User: An arginine stands in the middle of the target strand that this binder pairs with, with a hydrophobic residue on either side. The target is an ACT domain-containing protein from Virgisporangium aliadipatigenens, and the binder is a 63-residue minibinder.
Target sequence: MFGMLLQRVLLRLPDRPGSLGRVTMLMGRLGVDIHQVRVLARDGAHATDEFVVAVPGPVVGGCLVELLEEVEDVRVLGTWPVEESDDEWWPTPEKKAAPA
Starting binder: GIRIGNFEVEVDPDKGEIFIESLESGDSVEVEKTEEGEYVMNFHTKNRGAAVSELLDVVSLII

Co-folded model of the target and the binder:
Amino acid sequence: MFGMLLQRVLLRLPDRPGSLGRVTMLMGRLGVDIHQVRVLARDGAHATDEFVVAVPGPVVGGCLVELLEEVEDVRVLGTWPVEESDDEWWPTPEKKAAPA
Amino acid sequence: GIRIGNFEVEVDPDKGEIFIESLESGDSVEVEKTEEGEYVMNFHTKNRGAAVSELLDVVSLII
């Protein structure tokens, strides 16, 4: 049983129709399964988008980053592994108290 | 709902949420806008970037 590796990928790409499509097509060609896309910011020229993807191994993950940075006007801002109980990427509960 | 090519678009009854589904494959995406102004898209596809790209093209016509 081969497990997919959940990765969070942060990209900066052109803020126009088709830009996300090119990125997602590349991901699909590598066997990367896209679970979620979060559009964090748009300023009319670029968008900052966060992807939650399942990657079929660390070698493919490295290829993904290399290939993404070859796409015109696309920059990989970062990648991180995602775990099932990773509270850092879900809304925090009310116990986020400033005094402590 | 609204038809765009082979896709059906429904605005969620709670308003402000969008659901897009391919009539050919059943691949879909749910789109929500957070209070912070971020768009969150949850995909239900069969591991194909082409399907996600097509869904994103429809999303871009709407938002």
How does the binder sit around that arginine?

Expert: The arginine is the target's Arg38. A binder strand runs alongside it, pairing backbone to backbone: binder Tyr39 with target Val39, Met41 with Val37, Phe43 with His35. Binder Glu38 forms a salt bridge with Arg38, and Asn42 hydrogen-bonds Gln36. The binder's helix covers a target helix, with Val52, Ser53 and Leu56 around Leu20, Gly21, Thr24 and Met25. The structures and the binding outcomes discussed here all come from a structure prediction model; none is measured.

User: Take E38Q + S53A, one swap on the strand and one on the helix. How does this mutant fare?

Expert: Predicted binding is improved, and both swaps are carried forward. Glu38 has its salt bridge with the target's Arg38 and touches Leu40; Gln38 keeps only Leu40. Ser53 hydrogen-bonds Gly21 and Thr24 and touches Met25, while Ala53 simply rests on Gly21. Elsewhere, the backbones of binder Asn47 and Gly49 gain hydrogen bonds to Asp33 and Thr24. The swapped sites lose polar contacts, so the contacts alone don't explain the gain.

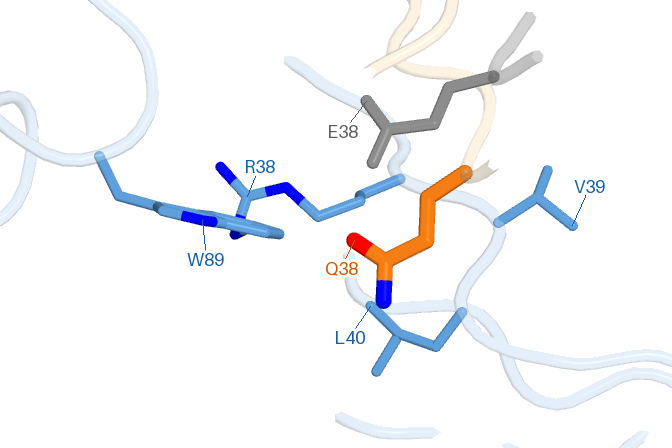
E38Q beside the target's Arg38, Val39, Leu40 and Trp89, with the old side chain gray, the new one orange and the target's residues blue. The close-ups each come from a single predicted structure, whose polar contacts are dashed; the discussion ignores those that don't recur across predictions.

User: Now F43L + T45Y + N47P + S60Q: the end of the strand, the loop after it, and the far part of the helix.

Expert: This mutant comes out behind in the prediction, so the incumbent stays. In the incumbent, Phe43 pairs with His35 and touches Val37, Thr45 only grazes Asp33 and Ile34, Asn47 hydrogen-bonds Asp33 through both backbone and side chain, and Ser60 has no steady contact. The model finds no dependable placement for the mutant. Pro47 lacks asparagine's polar side chain, so it probably can't replace that bond to Asp33, but any of the four swaps could be responsible.

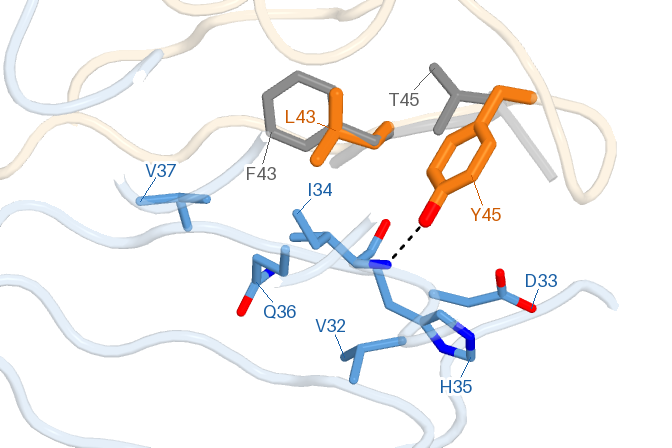
F43L and T45Y near the target's Val32, Asp33, Ile34, His35, Gln36 and Val37.

User: What about G1E + Q38E + G49S + A53S, which restores the original residues at 38 and 53?

Expert: Predicted binding is reduced, and nothing is carried forward. Gly1 touches nothing steadily, Gln38 rests on the target's Leu40, Gly49 has its backbone bond to Thr24, and Ala53 sits against Gly21. With the swaps in place, the predicted pose is too uncertain to read contacts from. The result agrees with the gain from E38Q + S53A, but two other swaps come along, so it can't show which residue matters.

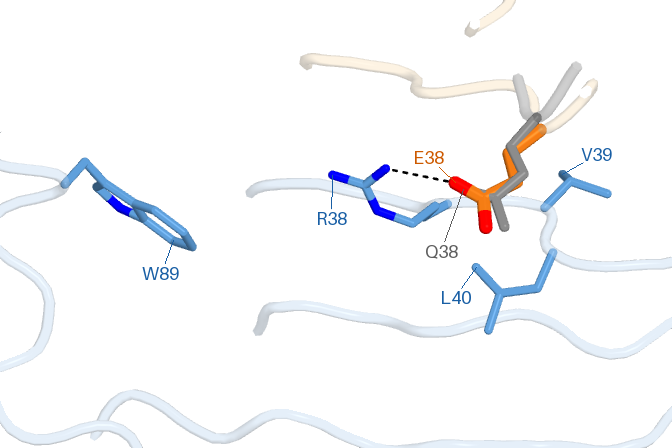
Q38E near the target's Arg38, Val39, Leu40 and Trp89.

User: F43S + N47Y changes the strand end and the loop together. What happens?

Expert: The modelled interface deteriorates badly, and the incumbent stands. Phe43 brings a large aromatic side chain to His35 and Val37, and Asn47 bonds to Asp33. No reliable pose replaces them. Serine is small and polar, so it likely leaves the hydrophobic contact with Val37 unfilled, though Tyr47 may share the blame.

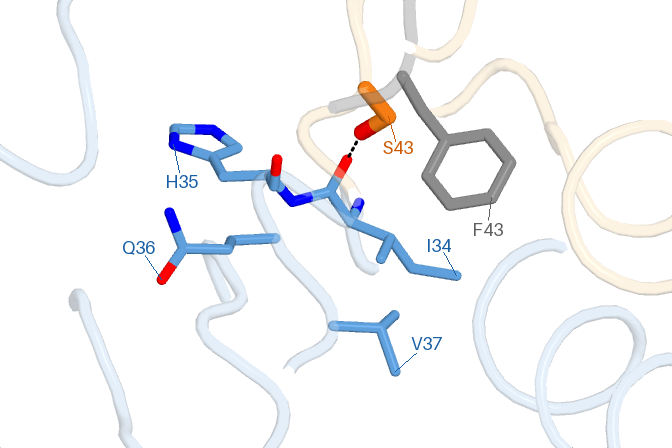
F43S near the target's Ile34, His35, Gln36 and Val37.

User: And S28E + E36K + Y39N + G49S?

Expert: It comes out behind in the prediction, and the incumbent is kept. Positions 28 and 36 have no steady target contact before or after. Asn39 keeps the backbone pairing with the target's Val39. Ser49 touches Met25 and Gly28 but loses glycine's backbone bond to Thr24, while Asn47's backbone bond to Asp33 and Ala53's contact with Gly21 also go. A side chain at 49 may crowd this junction, although the swaps aren't separated.

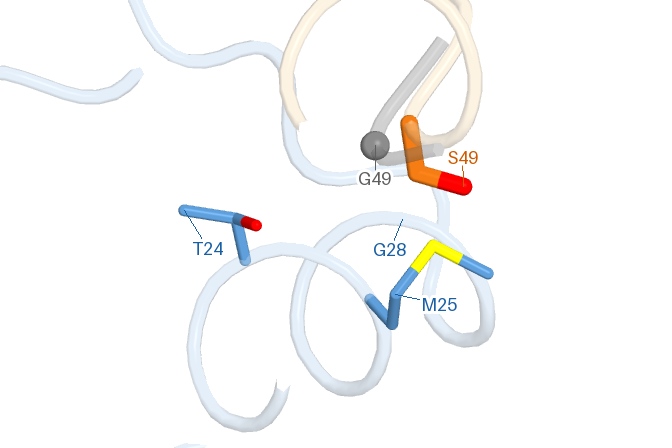
G49S near the target's Thr24, Met25 and Gly28.

User: Consider E35G + G37D + F43L + S60Q, two of which have already appeared together.

Expert: The modelled interface improves, and all four swaps join the incumbent. Position 35 stays without steady contact, but Asp37 now touches the target's Arg42. Leu43 keeps the pairing with His35 and touches Ile34. Gln60 hydrogen-bonds Ser19 and the backbone of Arg16, Gly18 and Leu20, where Ser60 has nothing; its longer side chain probably makes that reach possible. The pose also shifts: Gln38 bonds to Leu40's backbone and Arg48 to Gly31's, while Asn47 lets go of Asp33 and Gly49 loses its bond to Thr24. F43L and S60Q also occur in a mutant that falls behind, so their company matters.

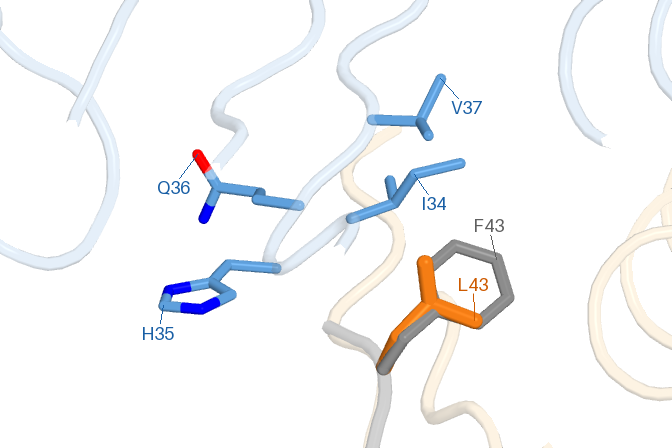
F43L near the target's Ile34, His35, Gln36 and Val37.

User: Next, Y39F + A50V + L56W + Q60N, one strand swap and three on the helix.

Expert: Predicted binding is strongly reduced, so none of these is kept. Tyr39 pairs with and touches the target's Val39, Ala50 grazes Met25, Leu56 sits on Leu20 and Thr24, and Gln60 holds its network around Ser19. The mutant has no trustworthy pose. Tryptophan is much larger than leucine and may not fit beside Leu20 and Thr24, but that remains one suspect among four.

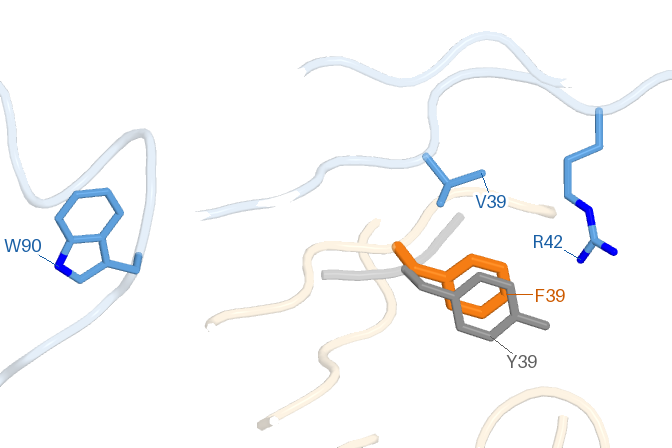
Y39F near the target's Val39, Arg42 and Trp90.

User: How does Y39F + V40A + L43K + L56F do?

Expert: Far behind the incumbent in the prediction, which therefore doesn't change. Val40 touches the target's Gln36 and Arg38, Leu43 covers Ile34 and His35, and Leu56 contacts Leu20 and Thr24. The model can't place the mutant with confidence. Lys43 puts a positive charge where leucine meets hydrophobic Ile34, a likely cost, yet the other swaps are not cleared.

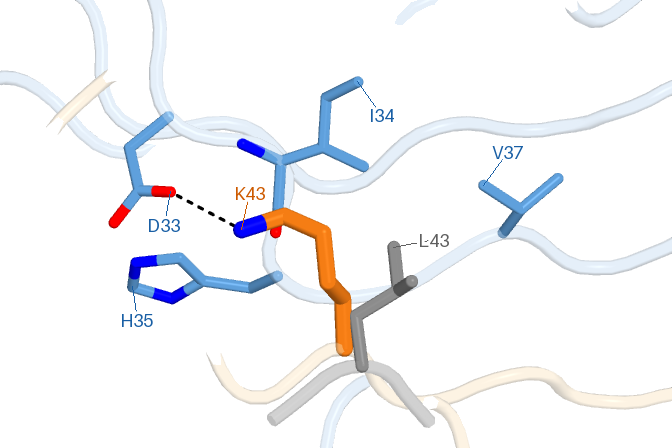
L43K near the target's Asp33, Ile34, His35 and Val37.

User: L43Q + L56A touches just two of those positions. Does this mutant hold?

Expert: No, the modelled interface deteriorates heavily, and the incumbent remains. Both leucines are contact residues, Leu43 on the target's Ile34 and His35, Leu56 on Leu20 and Thr24, and no firm pose survives their replacement. The likely reason is lost hydrophobic surface, since glutamine is polar and alanine is small. The pair doesn't show which loss weighs more.

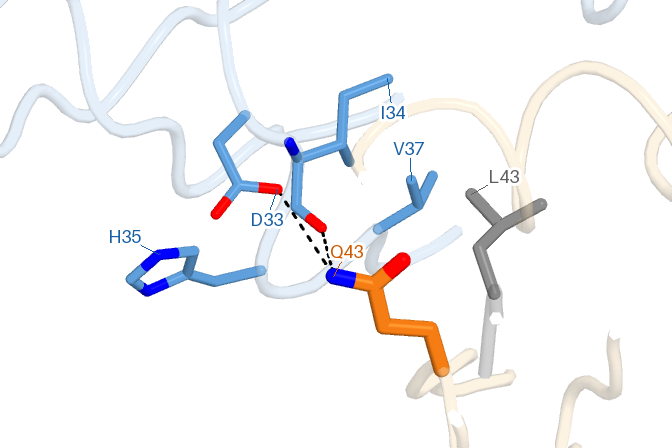
L43Q near the target's Asp33, Ile34, His35 and Val37.

User: On the helix, try A50R + D57N.

Expert: This one comes out ahead in the prediction, and both swaps are carried forward. Ala50 only grazes the target's Met25, whereas Arg50 makes a proper contact, plausibly because its side chain is much longer. Asn57 keeps the hydrogen bond that Asp57 makes to Gly21's backbone. Met41, on the strand, also gains contact with Leu20. The two swaps aren't tested apart.

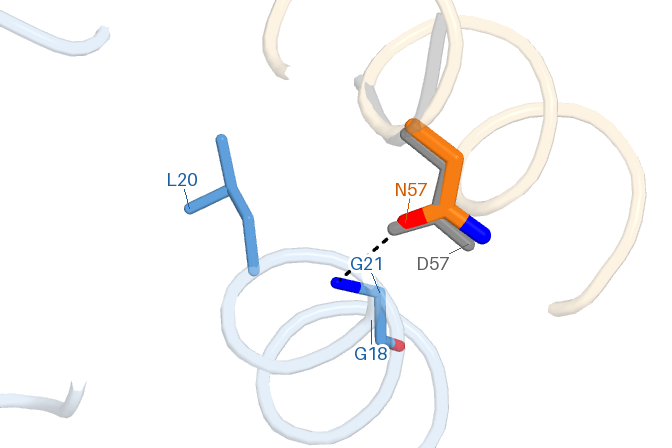
D57N near the target's Gly18, Leu20 and Gly21.

User: What follows from G49T + L61M, in the loop and near the helix end?

Expert: Predicted binding is greatly reduced, and neither swap is kept. Thr49 contacts the target's Met25 and Gly28 more firmly than glycine does, Met61 still touches Pro17, and Asn57 even gains a bond to Gly18's backbone. Against that, Arg48 loses Gly28 and Gly31, and Met41 loses Leu20. The bulk added at 49 may push its neighbor Arg48 away.

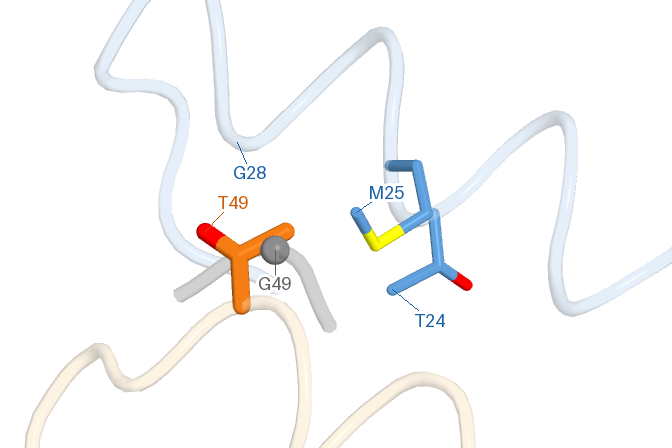
G49T near the target's Thr24, Met25 and Gly28.

User: And M41L + R48S + N57D + L61M?

Expert: The incumbent stays, because predicted binding is reduced. Leu41 keeps its pairing and contact with the target's Val37 but loses Leu20. Arg48 has a salt bridge with Asp33 and touches Gly28 and Gly31; Ser48 has no steady contact, as expected of a short, uncharged side chain. Asp57 still bonds to Gly21's backbone, while Met61 loses Pro17. The blame can't be divided among the four.

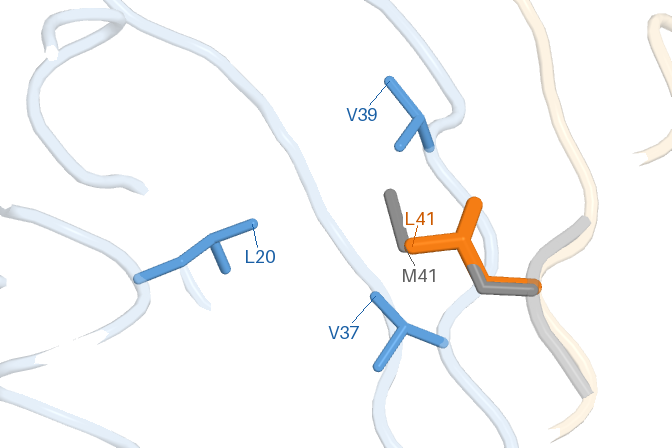
M41L near the target's Leu20, Val37 and Val39.

User: L43R + R48Y puts an arginine on the strand and removes one from the loop. What is the outcome?

Expert: Predicted binding drops sharply, and the incumbent is unchanged. Leu43 touches the target's Ile34, His35 and Gln36, and Arg48 bridges to Asp33. The mutant yields no convincing pose. Positive charge probably suits position 48, beside acidic Asp33, better than position 43, beside Ile34.

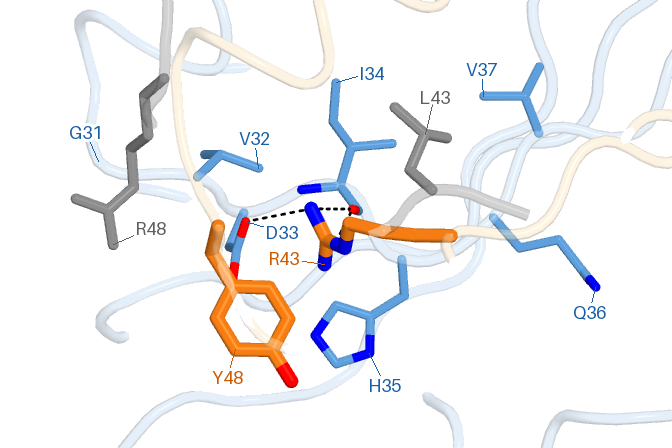
L43R and R48Y near the target's Gly31, Val32, Asp33, Ile34, His35, Gln36 and Val37.

User: Then Q38E + R48S, at the two ends of the interface strand and loop.

Expert: It falls far behind in the prediction, so neither swap is adopted. Glu38 still touches the target's Leu40 but loses the bond to its backbone, and no salt bridge with Arg38 returns. Ser48 again has no steady contact, giving up the charge pairing with Asp33, a probable cost. Met41 also loses Leu20, and Ala53 loses Thr24.

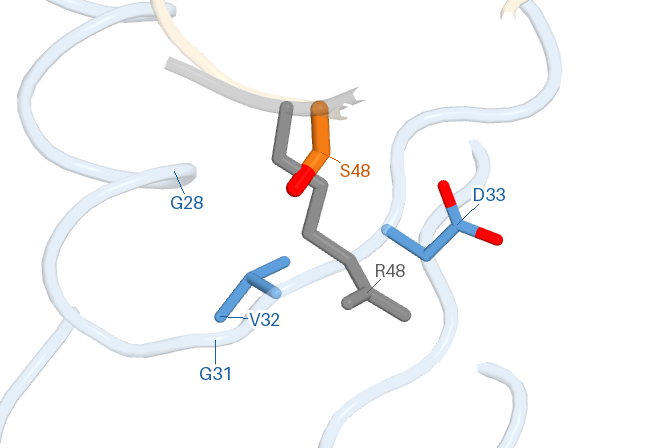
R48S near the target's Gly28, Gly31, Val32 and Asp33.

User: G49L + V52N sits where the loop enters the helix. How does it compare?

Expert: The modelled interface is much worse, and the incumbent holds. Leu49 gains contacts with the target's Met25, Gly28 and Arg29, yet Arg48 loses Gly28 and Gly31, and Leu43 loses His35. Val52 rests on Thr24, while Asn52 merely grazes Thr24 and Ile34; a polar side chain is probably a poor stand-in for valine there. More contact at 49 doesn't rescue the whole.

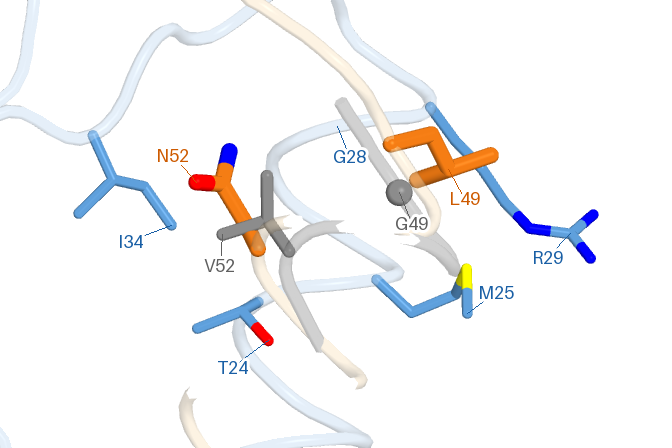
G49L and V52N near the target's Thr24, Met25, Gly28, Arg29 and Ile34.

User: What of D37E + L43A + L56V + I63V, all fairly conservative in character?

Expert: Predicted binding is strongly reduced, and the incumbent stays as it is. Asp37 touches the target's Arg42, Leu43 covers Ile34, His35 and Gln36, Leu56 sits on Leu20 and Thr24, and Ile63 only grazes Val39 and Arg42. No dependable pose remains. Alanine and valine are smaller than leucine, so they likely cover less hydrophobic surface, but the four swaps are not separated.

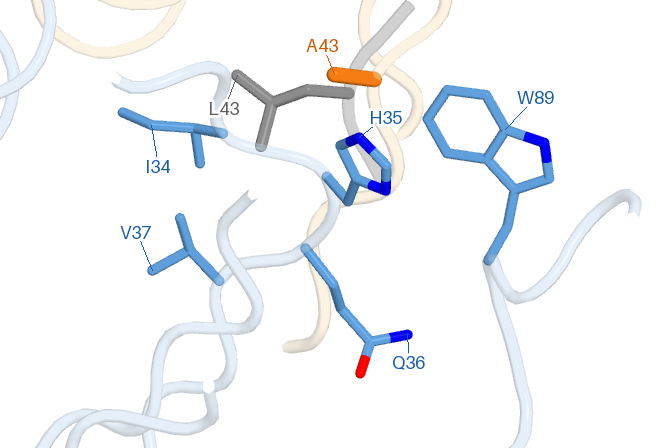
L43A near the target's Ile34, His35, Gln36, Val37 and Trp89.

User: Which design stands at the end, and how does it compare with the start?

Expert: The overall best is the incumbent set by A50R + D57N, which also carries E38Q, S53A, E35G, G37D, F43L and S60Q. Its predicted binding is far better than the starting design's, with a confident modelled interface.
Best binder: GIRIGNFEVEVDPDKGEIFIESLESGDSVEVEKTGEDQYVMNLHTKNRGRAVAELLNVVQLII

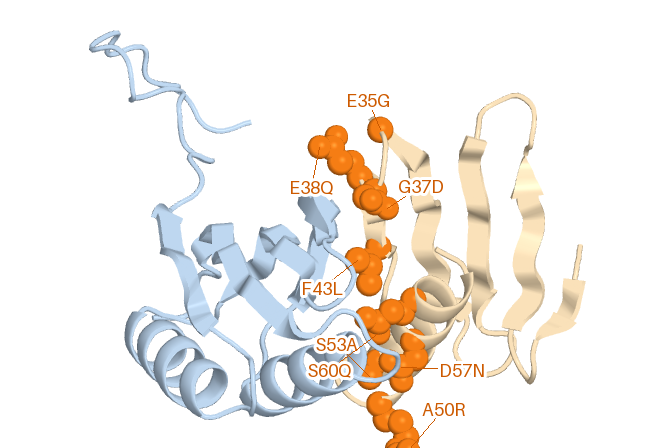
The whole complex, target pale blue and binder pale orange, with the side chains that differ from the start as orange spheres.

User: So what does this target want from a binder?

Expert: The predictions favor a strand paired with the target's residues 35 to 39, and a helix lying over Leu20, Gly21 and Thr24. At binder position 43, leucine is favored beside Ile34 and His35; every mutant with serine, lysine, glutamine, arginine or alanine there falls far behind, always with another swap present. Leucine also looks best at 56, where tryptophan, phenylalanine, alanine and valine all appear in failing combinations. Valine suits 52.

Polar groups help where they have a partner. Gln60 reaches the loop around Gly18, Asn57 or Asp57 can bond to Gly21's backbone, and Arg48 pairs with Asp33. Arg50 adds contact with Met25, and Asp37 sits by Arg42. At 38, glutamine is favored over glutamate despite the salt bridge glutamate can make with Arg38, a reminder that one attractive contact doesn't decide the outcome.

Best avoided are charged, polar or very small side chains at 43, changes of size at 56, loss of Arg48, and any side chain at Gly49: serine, threonine and leucine there all come with reduced predicted binding. Small Ala53 against Gly21 is favored too. Most of these swaps are modelled in company, so each lesson is a well-supported suspicion, and single swaps would be the way to test it.